# Stepwise changes to a minibinder for a bacterial DUF177 domain-containing protein

The target is a bacterial DUF177 domain-containing protein.

Target sequence: MKLQIDRIINEEKIEIDEVIDFSNVSMPVKIVEPVKIHLNFENLGKREVRVSGEILATLRLTCVVCLEEFDEKLKIEVDETYIPETFIENRKEERPIEELSEFTYKGSYLDTFEIVRDNILEFIPPYPKCPKCASKTEEI

Starting minibinder sequence: SAELDRELRELLEREAEKFFRTIGRYMTLEDALRQFERMESIVERVENYARRHGASSRMFEYIEALKRRLEAKRREVIRAFQ

Structure prediction before any mutation:
């Protein structure tokens, strides 16, 4: 789903409250139900956009200890700033170091699906442990 | 500055860790190339910042090593999609 930058600028804030089907998307883990999103796209001025809100996903994971499958519900908080790539190249103003890793965009839109997918990918635990095995590890 | 070097290195290490953990796995070639573009842009921005604020030669050596690692990974990932 492509959200036009000019629309975000004209409306100042666009709220998306939707359910996204991941059944045909290649993912490192199974997404066991449609992903629920509540995202705000806010005009920050100077064609900069803040994307904030939450993503609710249920992942089917395999425990690295007992090898059993289990489902984990994730609440992923999003707070990202998208800056026109040309603005970074042309700015003389000094930016804080933490802004050096801000997202950029080249075209006229933000792809909501890509934003959601990238955030889910980032939150997949590399060494998932089911609740039972996680409790045992904490005791040791 | 040692403090400047530390802050820039920590930023790059965090972003590189996220990037290398997932790159090329369970994504389309288009998605992978987009993620390479983002990571390369971050490296360029950090490099420009480091130049403007006088980071040490060790910081630039780290940046150059990271660039080589990214280029090698890009070739590896592209081959995997063929």
């Amino acid at each position: 789903m492509k959200l036009q930058i000019d629309r975000i600028i004209n409306e100042e804030k666009i709220e998306i409250d939707e359910v996204i089907d991941f059944s045909n998307v290649s993912m490192p883990v199974k997404i066991v139900e449609p992903v629920k999103i509540h995202l705000n796209f806010e005009n920050l001025g100077k064609r900069e956009v803040r994307v904030s809100g939450e993503i609710l996903a249920t992942l089917r994971l395999t425990c690295v200890v007992c090898l059993e499958e289990f489902d984990e519900k994730l609440k992923i908080e999003v707070d990202e700033t998208y800056i026109p790539e040309t603005f970074i190249e042309n700015r003389k103003e000094e930016r804080p170091i933490e802004e050096l890793s801000e997202f950029t965009y080249k075209g006229s839109y933000l792809d909501t699906f890509e934003i959601v997918r990238d955030n889910i990918l980032e939150f997949i635990p590399p060494y998932p442990k089911c609740p039972k095995c996680a409790s045992k590890t904490e005791e040791i | 500055s040692a403090e400047l070097d530390r802050e820039l290195r920590e930023l790059l290490e965090r972003e590189a860790e996220k990037f290398f953990r997932t790159i090329g796995r369970y994504m389309t070639l288009e998605d992978a190339l987009r993620q390479f573009e983002r990571m390369e842009s971050i490296v360029e921005r950090v490099e420009n910042y480091a130049r403007r604020h006088g980071a040490s030669s060790r910081m630039f050596e780290y940046i150059e090593a990271l660039k080589r690692r990214l280029e090698a990974k890009r070739r590896e990932v592209i081959r995997a999609f063929q």

All structures here are computed, and each effect comes from comparing predicted interfaces rather than from measurement.

Step 1. As a result of changing the binder's isoleucine 42 to leucine, predicted affinity decreases. Ile42 sits in the second helix and rests against the target's Ser101. With leucine there, the binder cannot be placed reliably on the target, so there are no new contacts to inspect. The two side chains have the same mass but branch at different carbons, which suggests that shape matters here as well as hydrophobicity. The starting design stays.

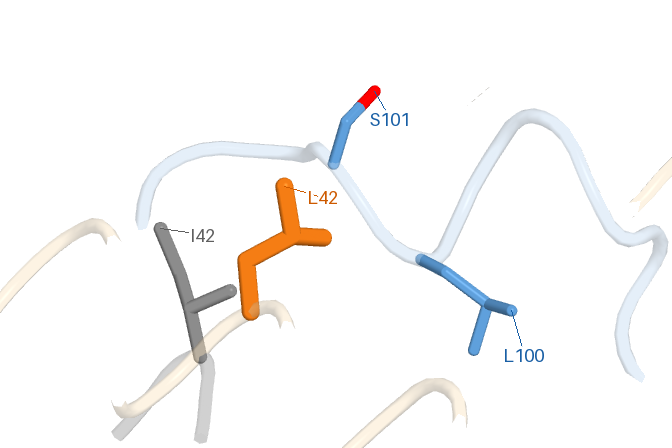
Isoleucine 42 to leucine beside the target's Leu100 and Ser101, with the old side chain in gray, the new one in orange and target residues in blue. Here and below, any dashes link polar atoms that lie close in one sampled model; the text counts only contacts that most of the models share.

Step 2. For the leucine 11 to phenylalanine variant, binding to the target probably deteriorates. Leu11, in the binder's first helix, lies against the target's Ile97 and Ser101, whereas the variant has no dependable bound arrangement. A rigid aromatic ring may be too bulky for a space that leucine already fills. Leu11 is kept.

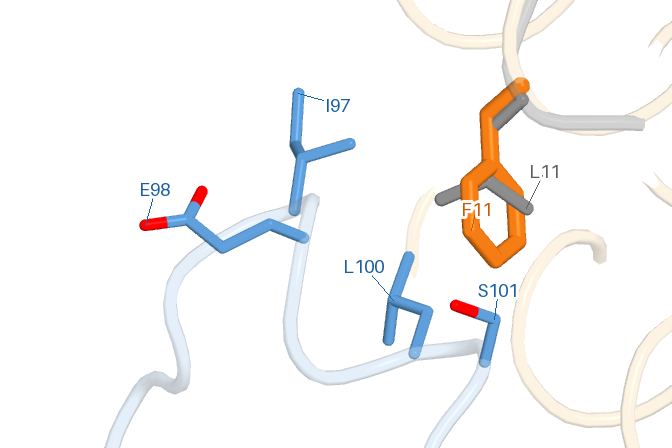
Leucine 11 to phenylalanine, overlaid on the earlier design's pose, with the target's Ile97, Glu98, Leu100 and Ser101.

Step 3. The prediction for arginine 38 to tyrosine is impaired binding to the target. From the binder's second helix, Arg38 forms a hydrogen bond with the backbone of the target's Ser101 and leans on Phe103. The tyrosine variant's position on the target is uncertain. Tyrosine might seem a natural partner for a phenylalanine, but it probably cannot reproduce the flexible reach that brings arginine's hydrogen-bond donors to the backbone. The replacement is dropped.

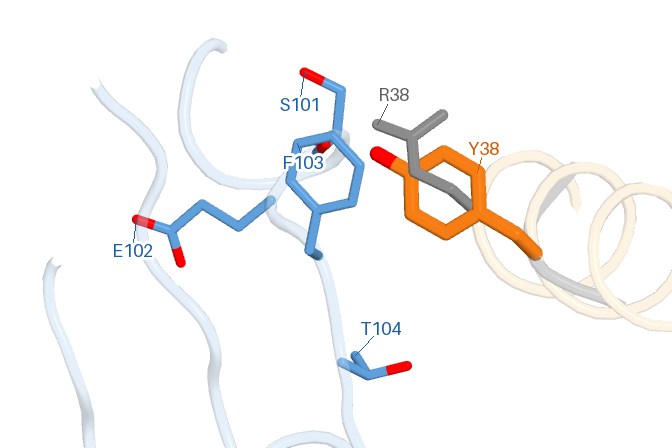
Arginine 38 to tyrosine, overlaid on the earlier design's pose, with the target's Ser101, Glu102, Phe103 and Thr104.

Step 4. The arginine 45 to proline variant is predicted to engage the target less strongly than the best design so far. Arg45, also in the second helix, does double duty: it lies against the target's Ile88 and Leu100 and donates hydrogen bonds to the backbone of Leu100 and Glu102. No trustworthy complex emerges with proline, which lacks both the length and the donors and tends to distort a helix as well. Arg45 stays.

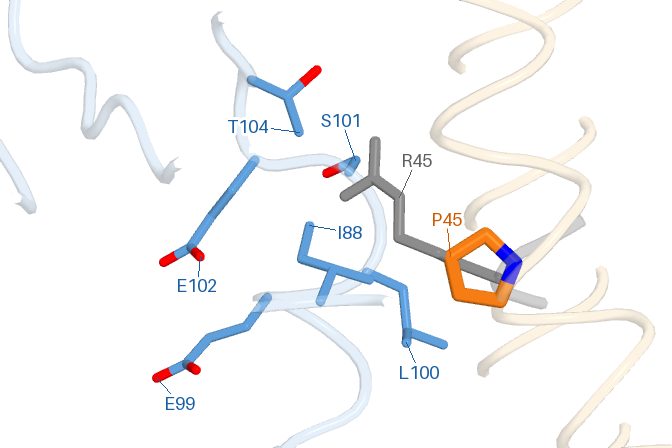
Arginine 45 to proline, overlaid on the earlier design's pose, with target residues including Ile88, Leu100 and Glu102.

Step 5. With methionine 27 changed to phenylalanine, the binder is predicted to bind far better than the best design so far. The binder's Met27, in the loop between its first two helices, has no lasting contact with the target. Phe27 settles against a target loop made of Ser26, Met27 and Pro28, plausibly because a less flexible hydrophobic group sits more steadily on that largely nonpolar patch.

Nearby contacts shift too. The binder's Thr22 now meets the target's Glu122, and its Arg25 touches Pro28 and hydrogen-bonds to the backbone of Leu121. In exchange, the binder's Tyr26 leaves Pro28 and its Arg34 loses a salt bridge to Asp118. This variant becomes the best design so far.

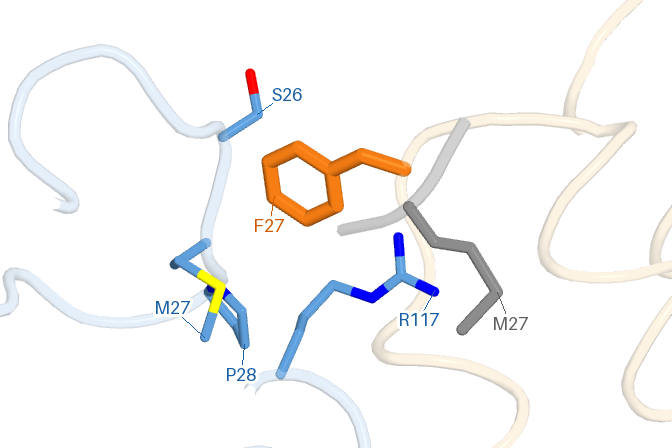
Methionine 27 to phenylalanine, with the target's Ser26, Met27, Pro28 and Arg117.

Step 6. When aspartate 31 to glycine is combined with arginine 38 to lysine, predicted affinity falls sharply. Both positions are in the binder's second helix. Asp31 lies against the target's Arg117 and forms a salt bridge with it, although it is also near the like-charged Glu114; Gly31 only grazes Arg117. Lys38 gives up arginine's contacts with the Ser101 backbone and Phe103 and pairs with the target's Asp118.

The binder gains contacts from Arg34 to Glu114, from Gln35 to Asp118 and from His53 to Glu94, but these evidently do not compensate. Either replacement could be responsible, and neither is kept.

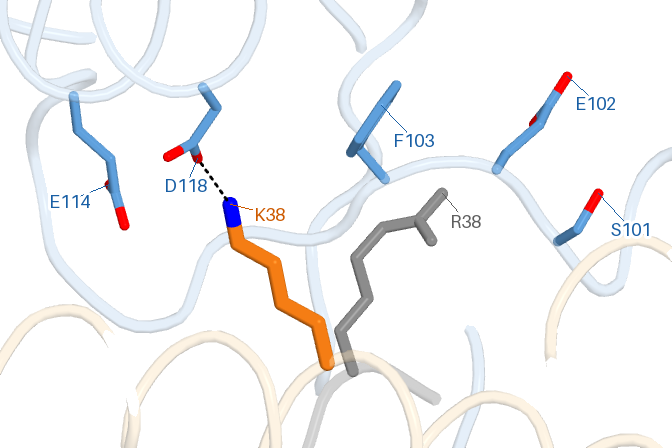
Arginine 38 to lysine, with target residues including Ser101, Phe103 and Asp118.

Step 7. For the glutamate 7 to arginine variant, binding to the target probably stays about the same. Glu7, in the binder's first helix, touches the target's Ile97. Arg7 preserves that contact and adds a salt bridge to Glu98. The charges are complementary, but an exposed ion pair competes with water and often contributes little, which may be the case here. The best design so far keeps Glu7.

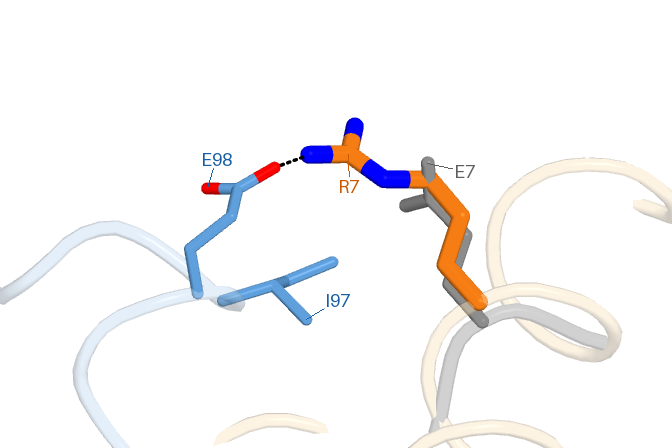
Glutamate 7 to arginine, with the target's Ile97 and Glu98.

Step 8. The prediction for arginine 74 to lysine is essentially unaltered binding. Position 74 is in the binder's third helix, and neither side chain makes a sustained contact with the target. Little change is expected from exchanging one positive residue for another away from the interface. The replacement is not carried forward.

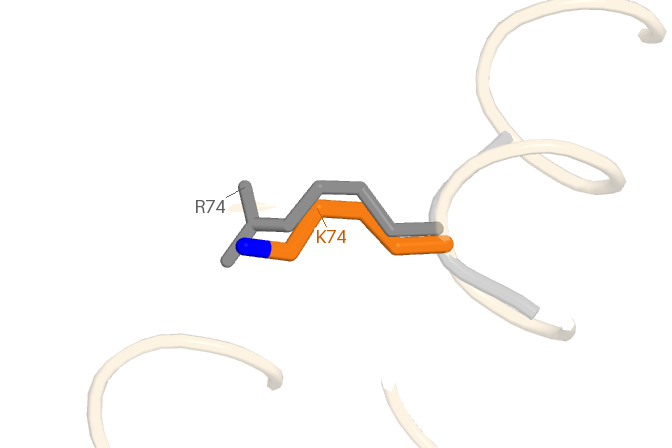
Arginine 74 to lysine, with no target residue close enough to be drawn.

Step 9. The arginine 45 to tryptophan variant is predicted to engage the target far less strongly than the best design so far. Arg45's contacts with the target's Ile88, Leu100 and Glu102 give way to a complex too uncertain to interpret. Tryptophan offers ample nonpolar surface and is much easier to fit into a helix than proline. Taken with step 4, this suggests that the site needs arginine's particular combination of a slender stem and a tip rich in hydrogen-bond donors. Arg45 is retained.

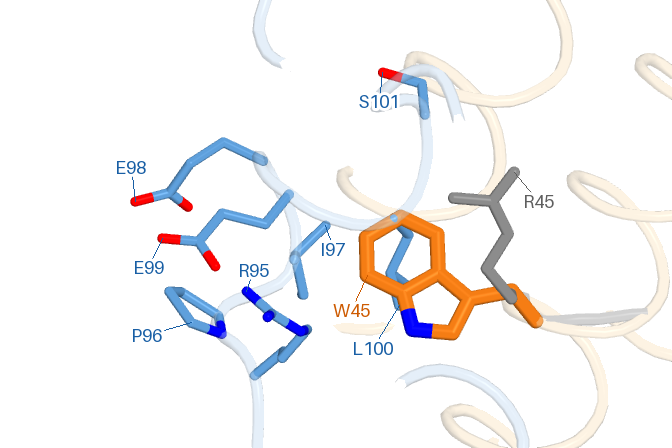
Arginine 45 to tryptophan, overlaid on the earlier design's pose, with the target's stretch from Arg95 to Ser101.

Step 10. Carrying threonine 22 to methionine and serine 41 to arginine, the binder is predicted to be greatly impaired relative to the best design so far. In the first helix, Met22 touches the target's Glu122, as Thr22 does. In the second, Ser41 has no regular partner, while Arg41 lies against the target's Glu85 and forms a salt bridge with it, but also comes close to the positive Lys106. That repulsion may contribute, as may the extra bulk at either position; the pair does not separate these possibilities. Both replacements are discarded.

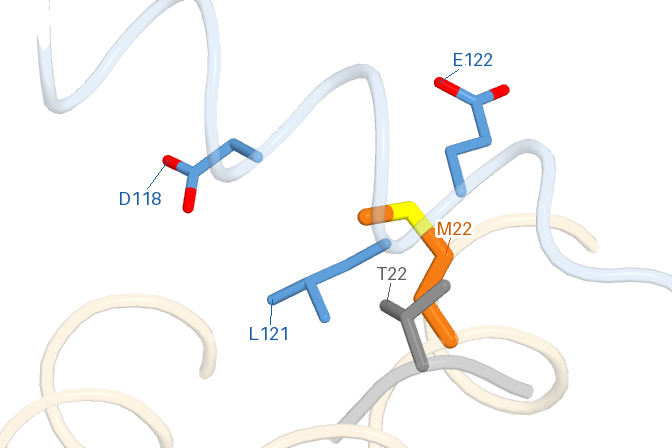
Threonine 22 to methionine, with the target's Asp118, Leu121 and Glu122.

Step 11. As a result of changing isoleucine 42 to glutamine, predicted affinity drops steeply. Gln42 trades isoleucine's contact with the target's Ser101 for a hydrogen bond to the backbone of Leu100. The binder's Glu15 also loses touch with Ser101, and its Arg38 releases the Ser101 backbone and gains a salt bridge to Asp118. Ile42 therefore seems to support a whole cluster of contacts around Ser101, which the new hydrogen bond cannot replace. Isoleucine stays.

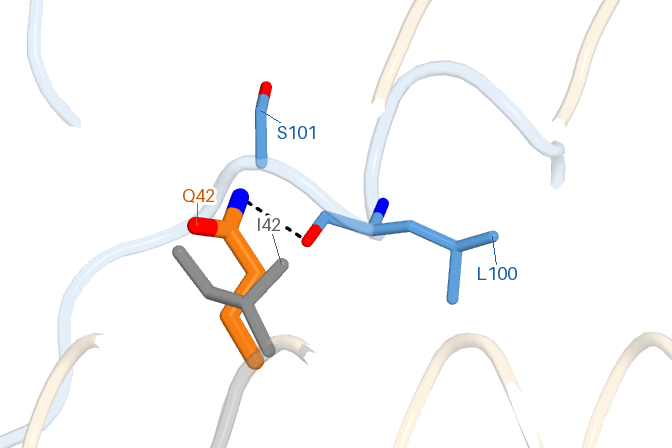
Isoleucine 42 to glutamine, with the target's Leu100 and Ser101.

Step 12. For the variant combining aspartate 31 to glutamine with arginine 34 to tyrosine, binding probably deteriorates severely. In the best design so far, these second-helix residues form salt bridges, Asp31 with the target's Arg117 and Arg34 with its Glu114. Both new side chains are neutral, and the variant finds no reliable placement. Losing this charge complementarity is a likely cause, though the share of each replacement is unknown. Neither is adopted.

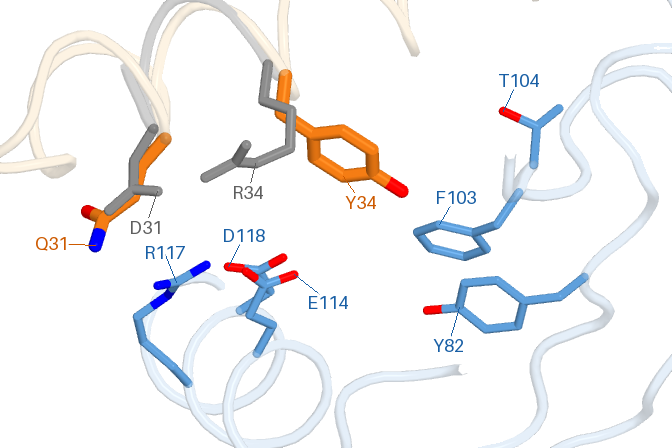
Aspartate 31 to glutamine and arginine 34 to tyrosine, with target residues including Glu114, Arg117 and Asp118.

Step 13. The prediction for arginine 38 to tyrosine, now in the design containing Phe27, is greatly impaired binding. As in step 3, the binder's location becomes uncertain without Arg38's hydrogen bond to the target's Ser101 backbone and its contact with Phe103. The added grip at the binder's loop apparently cannot make up for this change in the second helix. Arg38 remains.

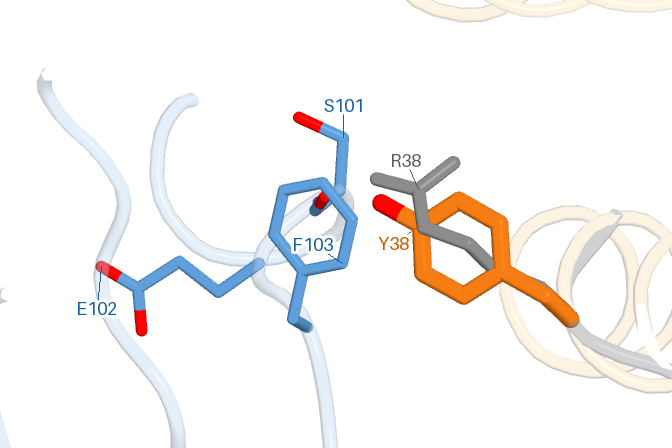
Arginine 38 to tyrosine, overlaid on the earlier design's pose, with the target's Ser101, Glu102 and Phe103.

Step 14. The variant with glutamate 7 to arginine and threonine 28 to serine is predicted to engage the target more strongly than the best design so far. Arg7 again keeps the contact with the target's Ile97 and adds a salt bridge to Glu98. Position 28, in the binder's loop, has no persistent target contact as either threonine or serine. Because Arg7 alone makes little difference in step 7, the gain may come from Ser28 or from the combination, and the contacts do not explain it. Both replacements are carried forward.

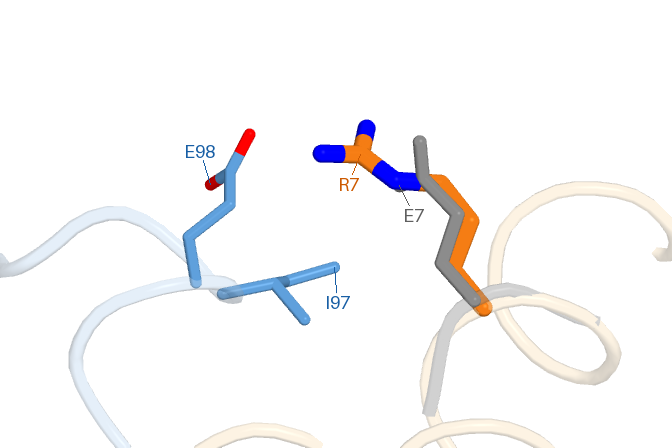
Glutamate 7 to arginine, with the target's Ile97 and Glu98.

Step 15. With glutamate 61 changed to arginine, predicted binding is about level with that of the best design so far. This replacement reverses a charge in the binder's third helix, where neither residue engages the target in any steady way. Simply making the binder more positive here seems to offer nothing, so Glu61 stays.

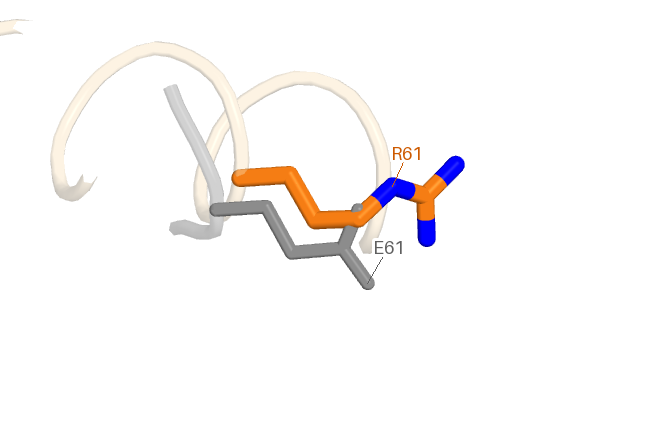
Glutamate 61 to arginine, with no target residue close enough to be drawn.

Step 16. As a result of changing phenylalanine 27 to leucine, predicted affinity increases. The binder's Leu27 covers the same target residues as Phe27, namely Ser26, Met27 and Pro28, so an aromatic ring appears unnecessary. The binder's Thr22 moves from the target's Glu122 to Leu121. Its Arg25 loses contact with Pro28, and its Asp31 no longer presses against Arg117, although their salt bridge survives.

Leucine is smaller than phenylalanine and less flexible than methionine, and may let the loop seat more comfortably, though the contacts alone do not establish why it does better. This variant becomes the best design so far.

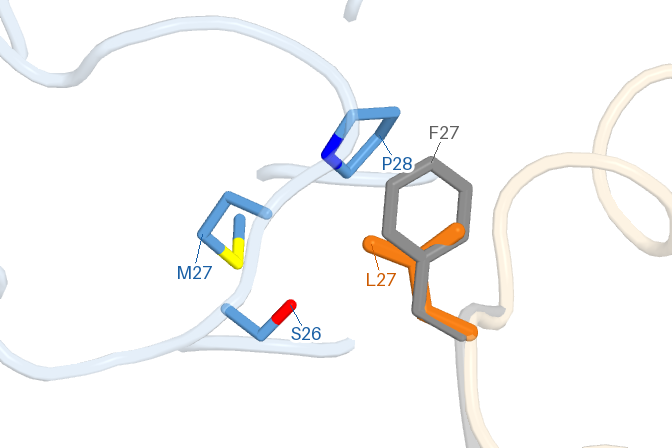
Phenylalanine 27 to leucine, with the target's Ser26, Met27 and Pro28.

Step 17. For the isoleucine 42 to leucine variant of this design, binding probably deteriorates sharply. In contrast to step 1, the complex can be inspected. Leu42 still touches the target's Ser101, but the binder's Arg38 loses its hydrogen bond to the Ser101 backbone and pairs with Asp118, the same switch seen with glutamine in step 11. Isoleucine's branch close to the backbone may be what keeps these neighbors aligned. The replacement is dropped.

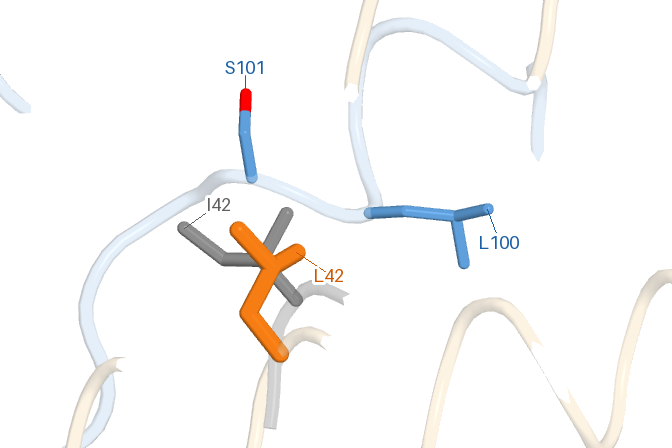
Isoleucine 42 to leucine, with the target's Leu100 and Ser101.

The best design overall is the one from step 16, which is predicted to bind far better than the starting design. Its net changes are glutamate 7 to arginine, methionine 27 to leucine and threonine 28 to serine.

Final sequence: SAELDRRLRELLEREAEKFFRTIGRYLSLEDALRQFERMESIVERVENYARRHGASSRMFEYIEALKRRLEAKRREVIRAFQ

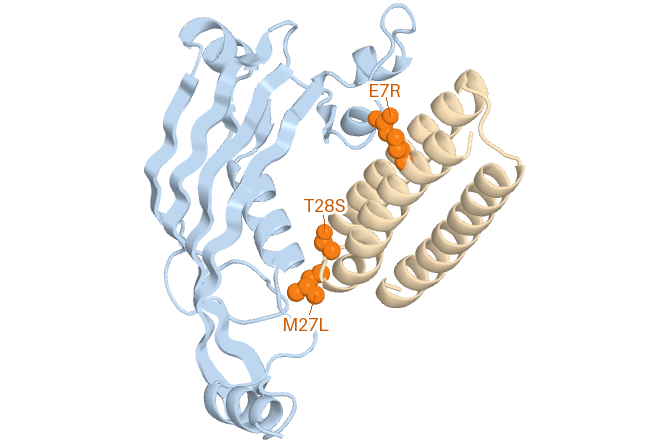
The whole final complex, with the target in pale blue, the binder in pale orange and the side chains that differ from the start as orange spheres.

The predictions favor a binder that closely fits the target's stretch from Ile97 to Phe103. On the binder, that means isoleucine at 42, leucine at 11, and arginines at 38 and 45 that both lie against side chains and hydrogen-bond to the backbone. The binder's Leu8, Glu15, Val46 and Tyr49 complete this patch, with His53 bonding to the target's Glu94 nearby, although none of these is tested. Arginine at 7 complements Glu98, but its predicted benefit appears only together with Ser28.

The predictions also favor a hydrophobic side chain at binder position 27 against the target's Ser26 to Pro28 loop, with leucine ahead of phenylalanine and phenylalanine ahead of methionine. Beside it, the binder's Arg21, Thr22, Arg25 and Tyr26 engage the target between Asp118 and Ile124. Negative Asp31 and positive Arg34, facing the target's Arg117 and Glu114, appear worth keeping, though they are changed only in paired replacements. The third-helix positions 61 and 74 seem to matter little.

The predictions disfavor aromatic rings at 11, 38 and 45, proline at 45, leucine or glutamine at 42, and the pairing of Met22 with Arg41. Above all, they argue against giving up the hydrogen bond from position 38 to the target's Ser101 backbone for a salt bridge to Asp118, a trade that accompanies a large predicted loss each time it appears.